The target, chlorophyllide reductase from Devosia, presents a mostly helical site where small alanines lie among larger hydrocarbon side chains and scattered polar groups. A binder has to fit this uneven surface while compensating any polar group that it strips of water.

Target sequence: MSPALKPVLFAALLSLTPTLAVAQTASSTDTGMISIAQVFELAERADGDRGARMAVTAYLAALGETTRALLQQAEARGISPVRCNTDISLTKHSVLEALHAAAPDSARWSNTPATPIIVADMFDRAGCL

Starting design, a 63-residue minibinder: MWEDDYREFLRDLREDPNLTKESAEKKLEKFIRKLEEQGDDDLAIAVQGIREALDQVFSRLFR

Backbone model:
């Protein structure tokens, strides 16, 4: 068994994991994060593609509800330095607007991480300090 | 189906009296294994989104 064959097989298995989101043509960033391009593609396809609709809906729900659960847990324990004026909220419209504002140049979309922008927008809109 | 497992994940986050990023990631791994047992490939982007949200939110809340 050649050692060179093992790295090739291992690399092929690892590359299959990132491609499990095969319903998309847009790629993740070069660091493996969800890109703005991926979010825009899913949102554009959602009307005509049940898989894309499920994926973007699940992604947005996951970001909003996970953030809410962590904020609630930190507040209940009294260990968060962050206080928000309103409950966090997240809609398809607010996400797309925030991504467009942060990256107006489409050349940047495929290598700009989406999730940090969306989380920052959720905090900003809720007035979290 | 996956919504029930996700609600359990969220409840585990809210109810852990000593929540750390590490313990939150272990809870996420448990949720991921349940999804893999069910063959829910359509949720890969949501799972990655949860992973990324944990990192972003913990850096803001639990320093």
């Amino acid at each position: 068994m050649s050692p060179a064959l093992k790295p090739v097989l291992f690399a092929a298995l690892l590359s299959l994991t990132p491609t499990l989101a095969v319903a998309q043509t847009a790629s993740s960033t070069d660091t493996g994060m969800i890109s703005i391009a991926q979010v825009f593609e899913l949102a554009e396809r959602a009307d005509g593609d049940r898989g894309a609709r499920m994926a973007v809906t699940a992604y947005l729900a996951a970001l909003g509800e996970t953030t809410r659960a962590l904020l609630q847990q930190a507040e209940a324990r009294g260990i968060s330095p962050v206080r928000c004026n309103t409950d966090i909220s997240l809609t398809k419209h607010s996400v797309l607007e925030a991504l467009h504002a942060a990256a107006p140049d489409s050349a940047r979309w495929s290598n700009t991480p989406a999730t940090p922008i969306i989380v920052a927008d959720m905090f900003d809109r809720a007035g979290c300090l | 189906m996956w919504e029930d497992d996700y609600r359990e994940f969220l409840r585990d986050l809210r109810e852990d009296p000593n929540l750390t990023k590490e313990s939150a990631e272990k809870k996420l791994e448990k949720f991921i294994r349940k999804l893999e047992e069910q063959g829910d490939d359509d949720l890969a982007i949501a799972v990655q989104g949860i992973r990324e949200a944990l990192d972003q939110v913990f850096s803001r809340l639990f320093r």

All structures and binding effects here are computed, not measured, and may be mistaken. Swaps always refer to the binder, and each mutant is made from the best design so far.

## Mutant 1: L54A

Binder Leu54, in helix 3, rests against target Leu70. From what the model says, L54A likely has little effect on binding, and it is not kept. The alanine has no lasting contact, but binder Trp2 and Phe9 gain packing, which may offset the loss.

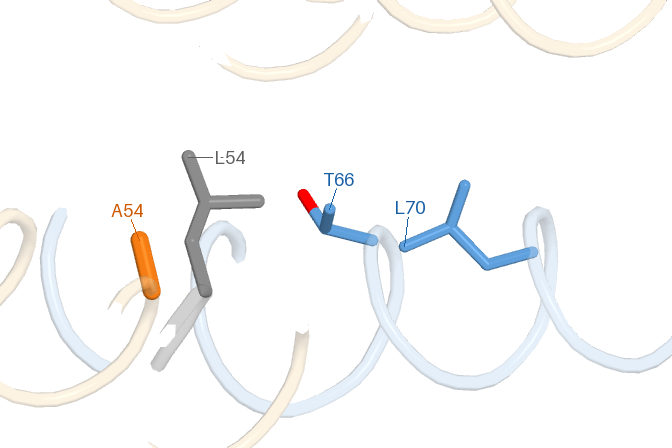
L54A near target Thr66 and Leu70, with the old side chain gray, the new one orange and target residues blue. Here and below, any dashes link polar atoms that lie close in one sampled model; the text goes by what most predictions agree on, which may be fewer bonds.

## Mutant 2: D42N+E52P

Binder Asp42 grazes target Ala55, while binder Glu52 lies against target Met33 and hydrogen-bonds to Thr115 and the Ile34 backbone. In the best design so far, D42N+E52P seems unfavorable to predicted binding. Asn42 changes little, but Pro52 loses both bonds. Lacking an amide hydrogen, proline may also disturb helix 3.

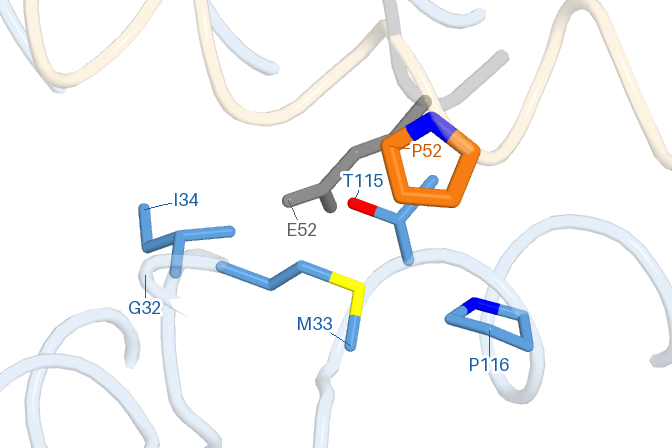
E52P beside target Met33, Ile34, Thr115 and Pro116.

## Mutant 3: L19D+D42E+I45R

Binder Leu19 meets target Gln73, binder Asp42 grazes target Ala55, and binder Ile45 nestles among target Ile34, Leu42, Ala55 and Tyr59. The expected effect on affinity is strongly detrimental. No reliable bound arrangement emerges. Forcing arginine into a nonpolar patch is a plausible cause, though the swaps are not separated.

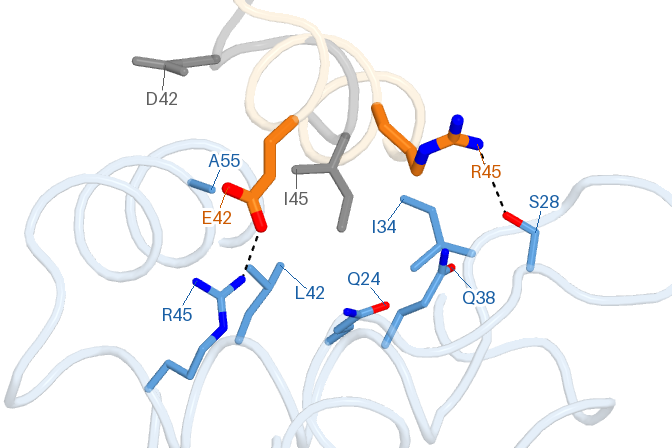
I45R and D42E with target Ile34, Gln38, Leu42, Arg45 and Ala55.

## Mutant 4: Q48R

Binder Gln48, in helix 3, leans on target Ile34. The model suggests that Q48R leaves binding about the same, and it is set aside. Arginine keeps that contact and bonds to the target's Gly32 backbone, perhaps gaining little over bonding to water.

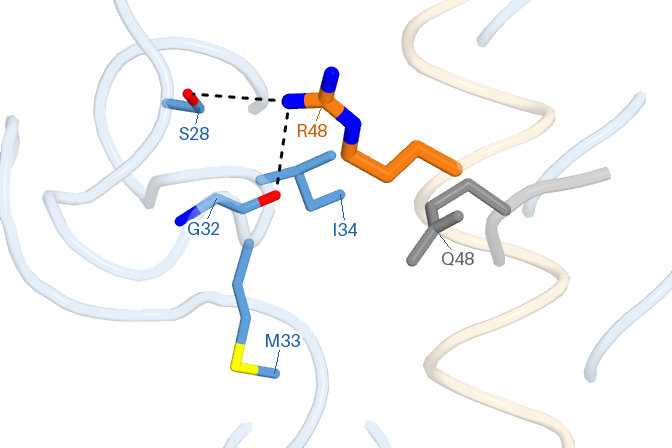
Q48R near target Gly32, Met33 and Ile34.

## Mutant 5: P17I+L54K+R60M

Binder Pro17 brushes target Arg77, binder Leu54 touches target Leu70, and binder Arg60 lies along target Ala120 and Phe123. Together the swaps appear unfavorable to modelled binding. Ile17 remains peripheral, Lys54 finds no steady partner, and Met60 retains only target Phe123. Thinner nonpolar packing may account for the decline.

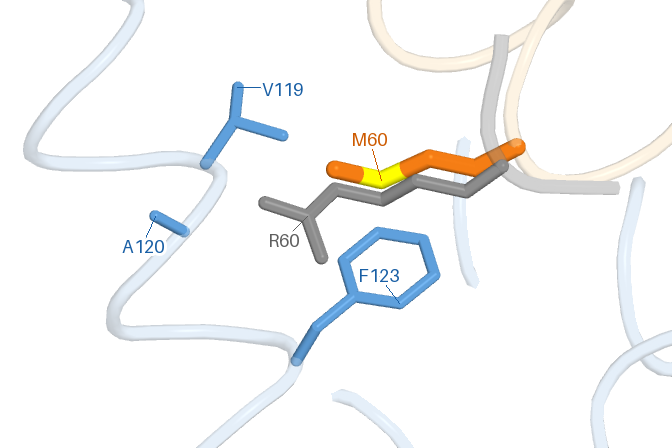
R60M with target Val119, Ala120 and Phe123.

## Mutant 6: L10A+L19A+A53E

Binder Leu10 and Leu19 contact target Glu65 and Gln73 respectively, and binder Ala53 just reaches target Leu63 and Thr115. The predicted effect on affinity is severely detrimental. The binder can no longer be placed with confidence. Trimming two leucines and putting a charge in a tight spot could each contribute.

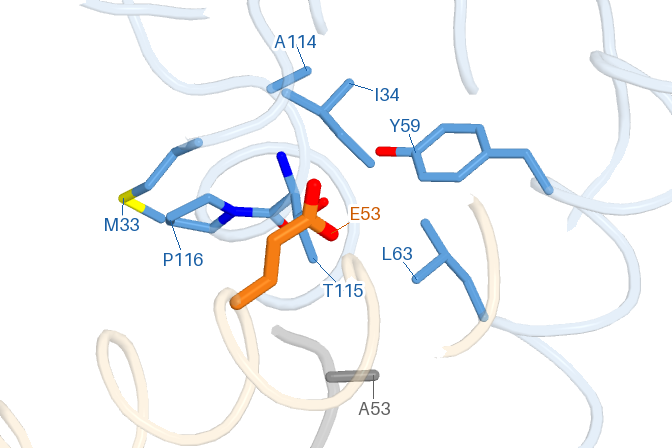
A53E, laid onto the earlier design's pose, near target Tyr59, Leu63 and Thr115.

## Mutant 7: I45E

Binder Ile45 occupies the patch formed by target Ile34, Leu42, Ala55 and Tyr59. According to the model, I45E likely diminishes binding. Glutamate hydrogen-bonds to target Gln38 but abandons the packing and approaches the like charge of target Glu41, apparently a poor exchange.

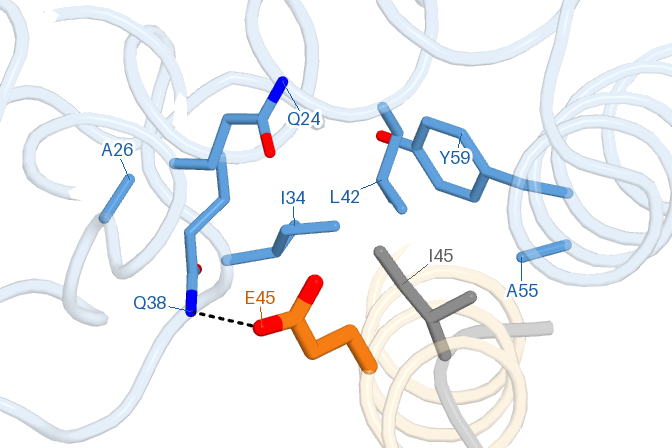
I45E among target Ile34, Gln38, Leu42, Ala55 and Tyr59.

## Mutant 8: Q56I

Binder Gln56, in helix 3, lies over target Pro116 and Val119. Placed in the starting design, Q56I seems favorable to predicted binding, and it is carried forward. Isoleucine keeps both contacts and adds target Thr115. A hydrocarbon probably suits this largely nonpolar surface better than an amide does.

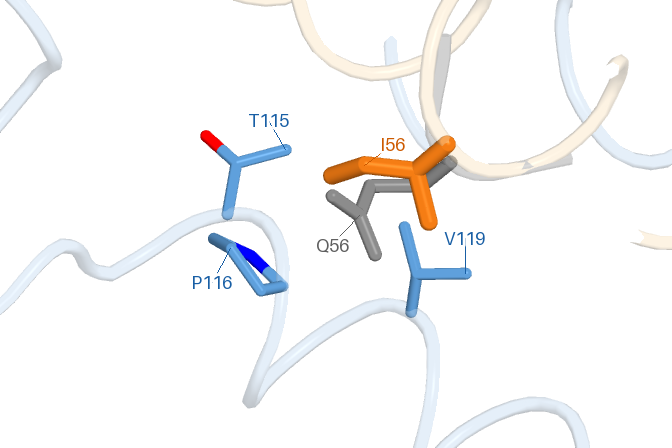
Q56I against target Thr115, Pro116 and Val119.

## Mutant 9: E3R+A46F+V57L

Binder Glu3 has no steady partner, binder Ala46 touches target Ala58, and binder Val57 meets target Thr67 and Leu70. The expected effect on affinity is beneficial, and all three swaps are kept. Arg3 stays free, while Phe46 adds target Ala62 and Leu57 adds target Phe123. The larger nonpolar side chains probably fill space better, though this mutant cannot apportion the credit.

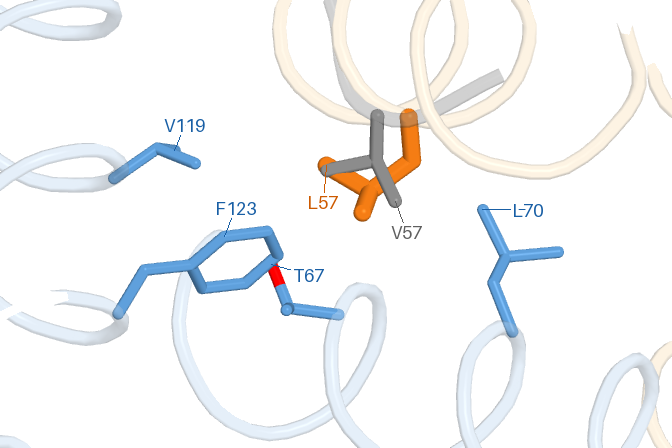
V57L with target Thr67, Leu70, Val119 and Phe123.

## Mutant 10: Y6L+V47I

Binder Tyr6, in helix 1, touches target Glu65 and hydrogen-bonds to Thr66 and the Ala61 backbone; binder Val47 makes no lasting contact. From what the model says, Y6L+V47I likely enhances binding, and both swaps are retained. Leu6 covers target Ala61 and Ala62, Ile47 skims target Ala58 and Ala62, and binder Trp2 gains target Met54, Thr57 and Ala61. A closer nonpolar fit may outweigh the lost bonds.

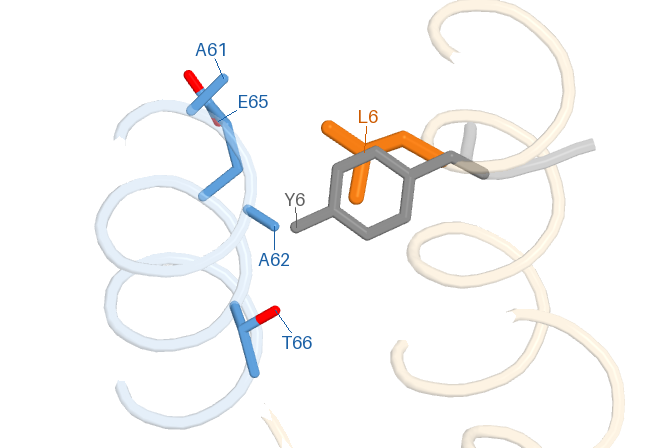
Y6L beside target Ala61, Ala62, Glu65 and Thr66.

## Mutant 11: D40E+R60I

Binder Asp40, in a loop, touches target Met54, and binder Arg60 rests on target Phe123. The pair seems inconsequential for predicted binding and is not adopted. Both new side chains make only glancing contact, perhaps balanced by added packing from binder Leu43 and Ile47.

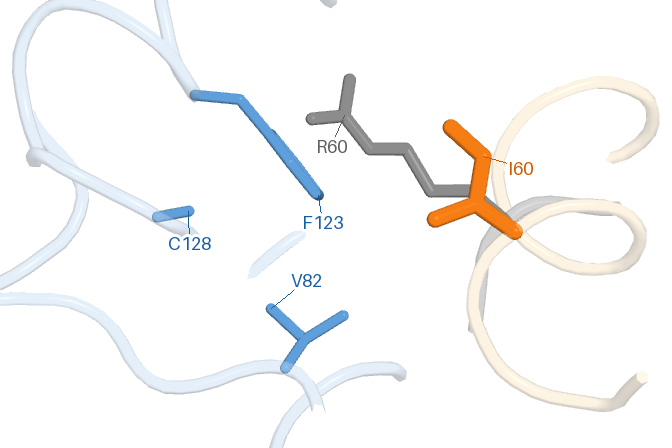
R60I near target Val82, Phe123 and Cys128.

## Mutant 12: A53V

Binder Ala53, in helix 3, lightly contacts target Leu63, Thr115 and Val119. The computed effect of A53V on affinity is detrimental. Valine presses on target Leu63 and Thr66, while binder Asp40 and Leu43 lose target Met54. The extra bulk may lever the helix out of position.

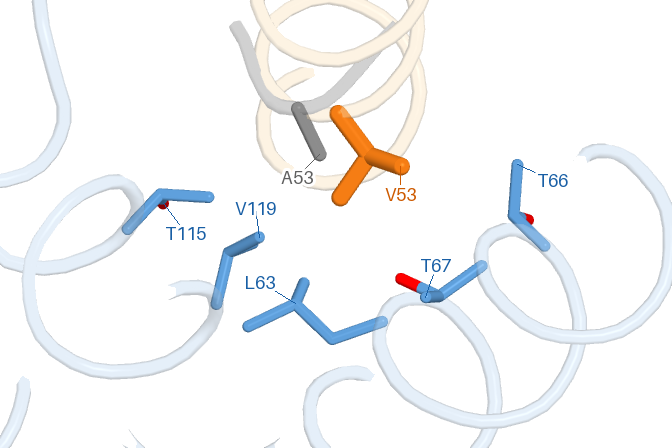
A53V among target Leu63, Thr66, Thr115 and Val119.

## Mutant 13: F9Y+L43I+F62Y

Binder Phe9 meets target Thr66, binder Leu43 meets target Met54, and binder Phe62 spans target Leu70, Gln73, Ala74 and Ile79. The model indicates little change in binding, so the swaps are dropped. Tyr9 hydrogen-bonds to target Thr66, Tyr62 bonds to target Gln73 and the Leu70 backbone, and Ile43 adds target Ala55. The new bonds may merely repay the cost of dehydrating the hydroxyls.

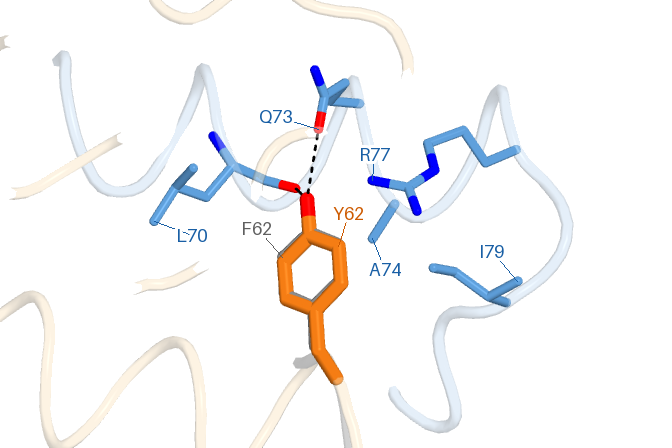
F62Y with target Leu70, Gln73, Ala74 and Ile79.

## Mutant 14: D40E

Binder Asp40 sits against target Met54. On its own, D40E appears inconsequential for modelled binding and is left out. Glutamate loosens that contact while binder Leu43 and Ile47 gain target Ala58, suggesting an even trade.

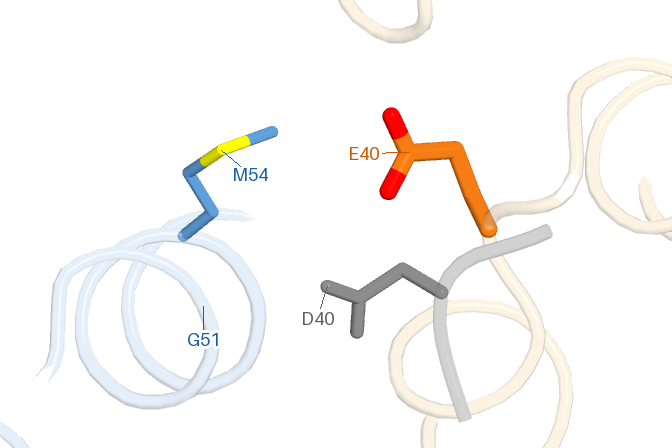
D40E near target Gly51 and Met54.

## Mutant 15: L43P

Binder Leu43, early in helix 3, contacts target Met54. The expected effect of L43P on affinity is detrimental. Proline touches target Ala55 instead, and binder Trp2 and Leu6 lose target Ala61. Its rigid ring may alter how both helices sit.

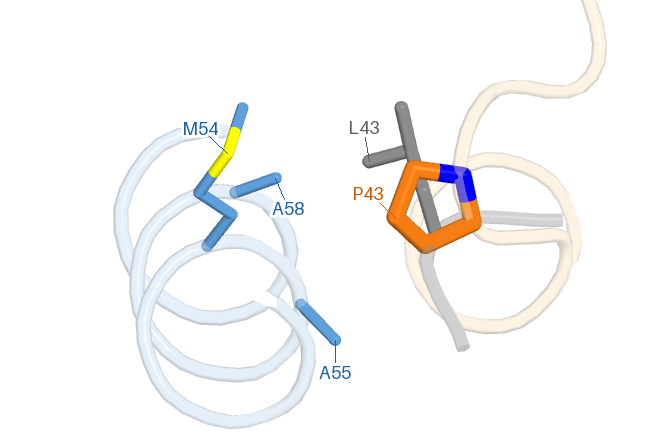
L43P beside target Met54, Ala55 and Ala58.

## Mutant 16: E52Q

Binder Glu52 touches target Met33 and hydrogen-bonds to Thr115 and the Ile34 backbone. By the model's account, E52Q likely makes no real difference to binding, and Glu52 stays. Glutamine loses both bonds but lies against target Met33 and Pro116. The bonds thus look dispensable, and their loss alone is unlikely to explain mutant 2.

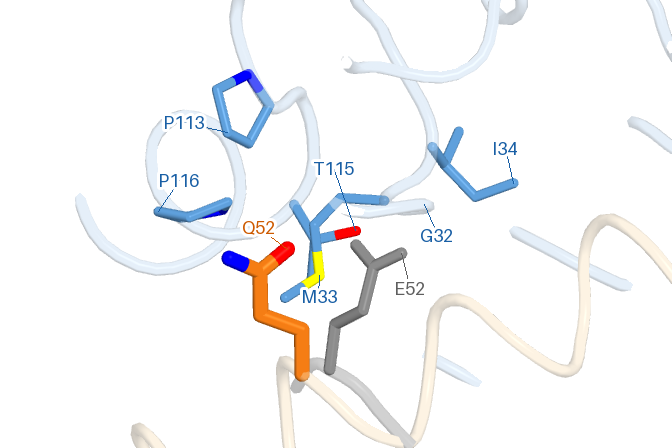
E52Q with target Met33, Ile34, Thr115 and Pro116.

## Mutant 17: I50F+E52N+L61Y

Binder Ile50 contacts target Ala62 and Leu63, binder Glu52 bonds to target Ile34 and Thr115, and binder Leu61 sits among target Leu70, Leu71, Val82 and Phe123. This combination seems highly unfavorable to predicted binding. Phe50 adds target Thr66, Asn52 keeps only target Met33, and Tyr61 loses both target leucines. The rings may fit poorly where aliphatic chains sat, but no single swap can be blamed.

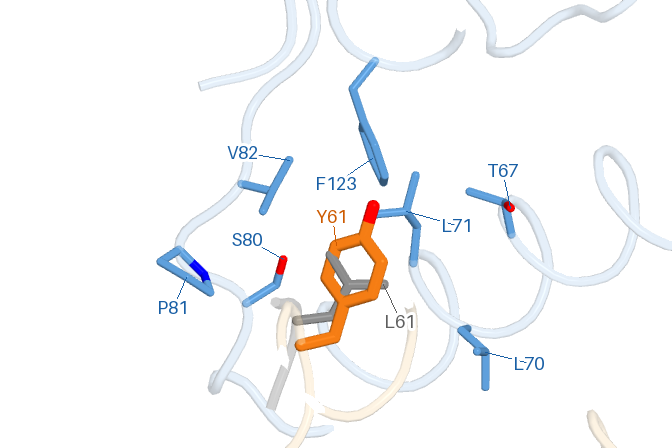
L61Y among target Leu70, Leu71, Val82 and Phe123.

## Mutant 18: L57V

Binder Leu57 reaches target Thr66, Thr67, Leu70 and Phe123. The computed effect of L57V on affinity is strongly detrimental. Valine picks up target Val119 but loses Thr66 and Phe123. This reversal isolates one swap from mutant 9 and suggests that leucine's reach, and perhaps its greater preference for helices, matters considerably.

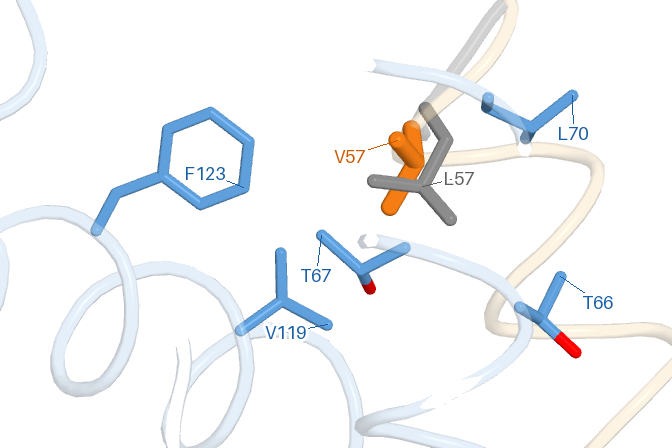
L57V with target Thr66, Thr67, Leu70, Val119 and Phe123.

## Mutant 19: F62M

Binder Phe62, just beyond helix 3, covers target Leu70, Gln73, Ala74 and Ile79. From what the model says, F62M likely leaves binding much as it is, and it is not kept. Methionine holds only target Gln73 and Ala74, so the ring's wider coverage appears inessential.

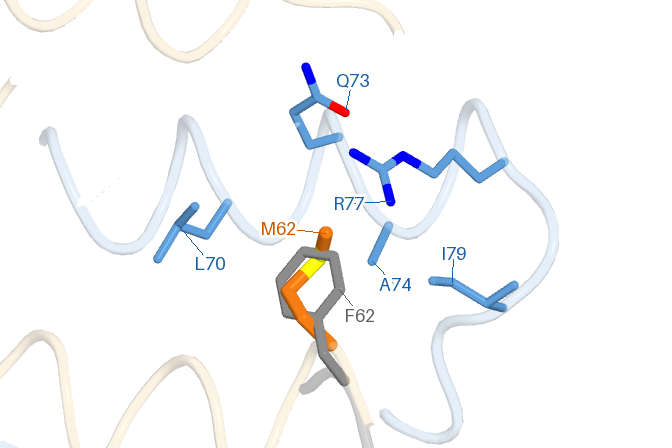
F62M near target Leu70, Gln73, Ala74 and Ile79.

## What the predictions favor

The best design overall is mutant 10, which carries E3R+Y6L+A46F+V47I+Q56I+V57L. It is predicted to bind far better than the start, with a confidently modelled interface.

Final sequence: MWRDDLREFLRDLREDPNLTKESAEKKLEKFIRKLEEQGDDDLAIFIQGIREALDILFSRLFR

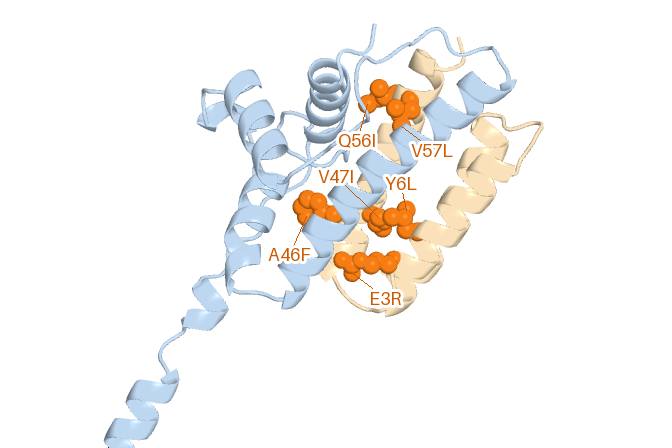
The final complex, with the target pale blue, the binder pale orange and side chains that differ from the start as orange spheres.

The predictions favor a well-fitted nonpolar face on binder helix 3. Single swaps give the clearest support to Leu57, which reaches target Leu70 and Phe123, and to Ile56, over target Pro116. Grouped swaps point less directly to aliphatic side chains at binder positions 50 and 61, and to Leu6 alongside Trp2 on the target's alanine-rich stretch. The patch around target Ile34, Leu42 and Tyr59 appears to want hydrophobic cover, supplied by binder Ile45 at the start and by Phe46 in the final model.

Binder position 53 is best left as a small alanine, while positions 40, 48, 52 and 62 tolerate the single swaps tried. Added hydrogen bonds bring no clear predicted gain. The changes to avoid are charges facing nonpolar patches, proline in helix 3, extra bulk at position 53 and a shorter side chain at position 57.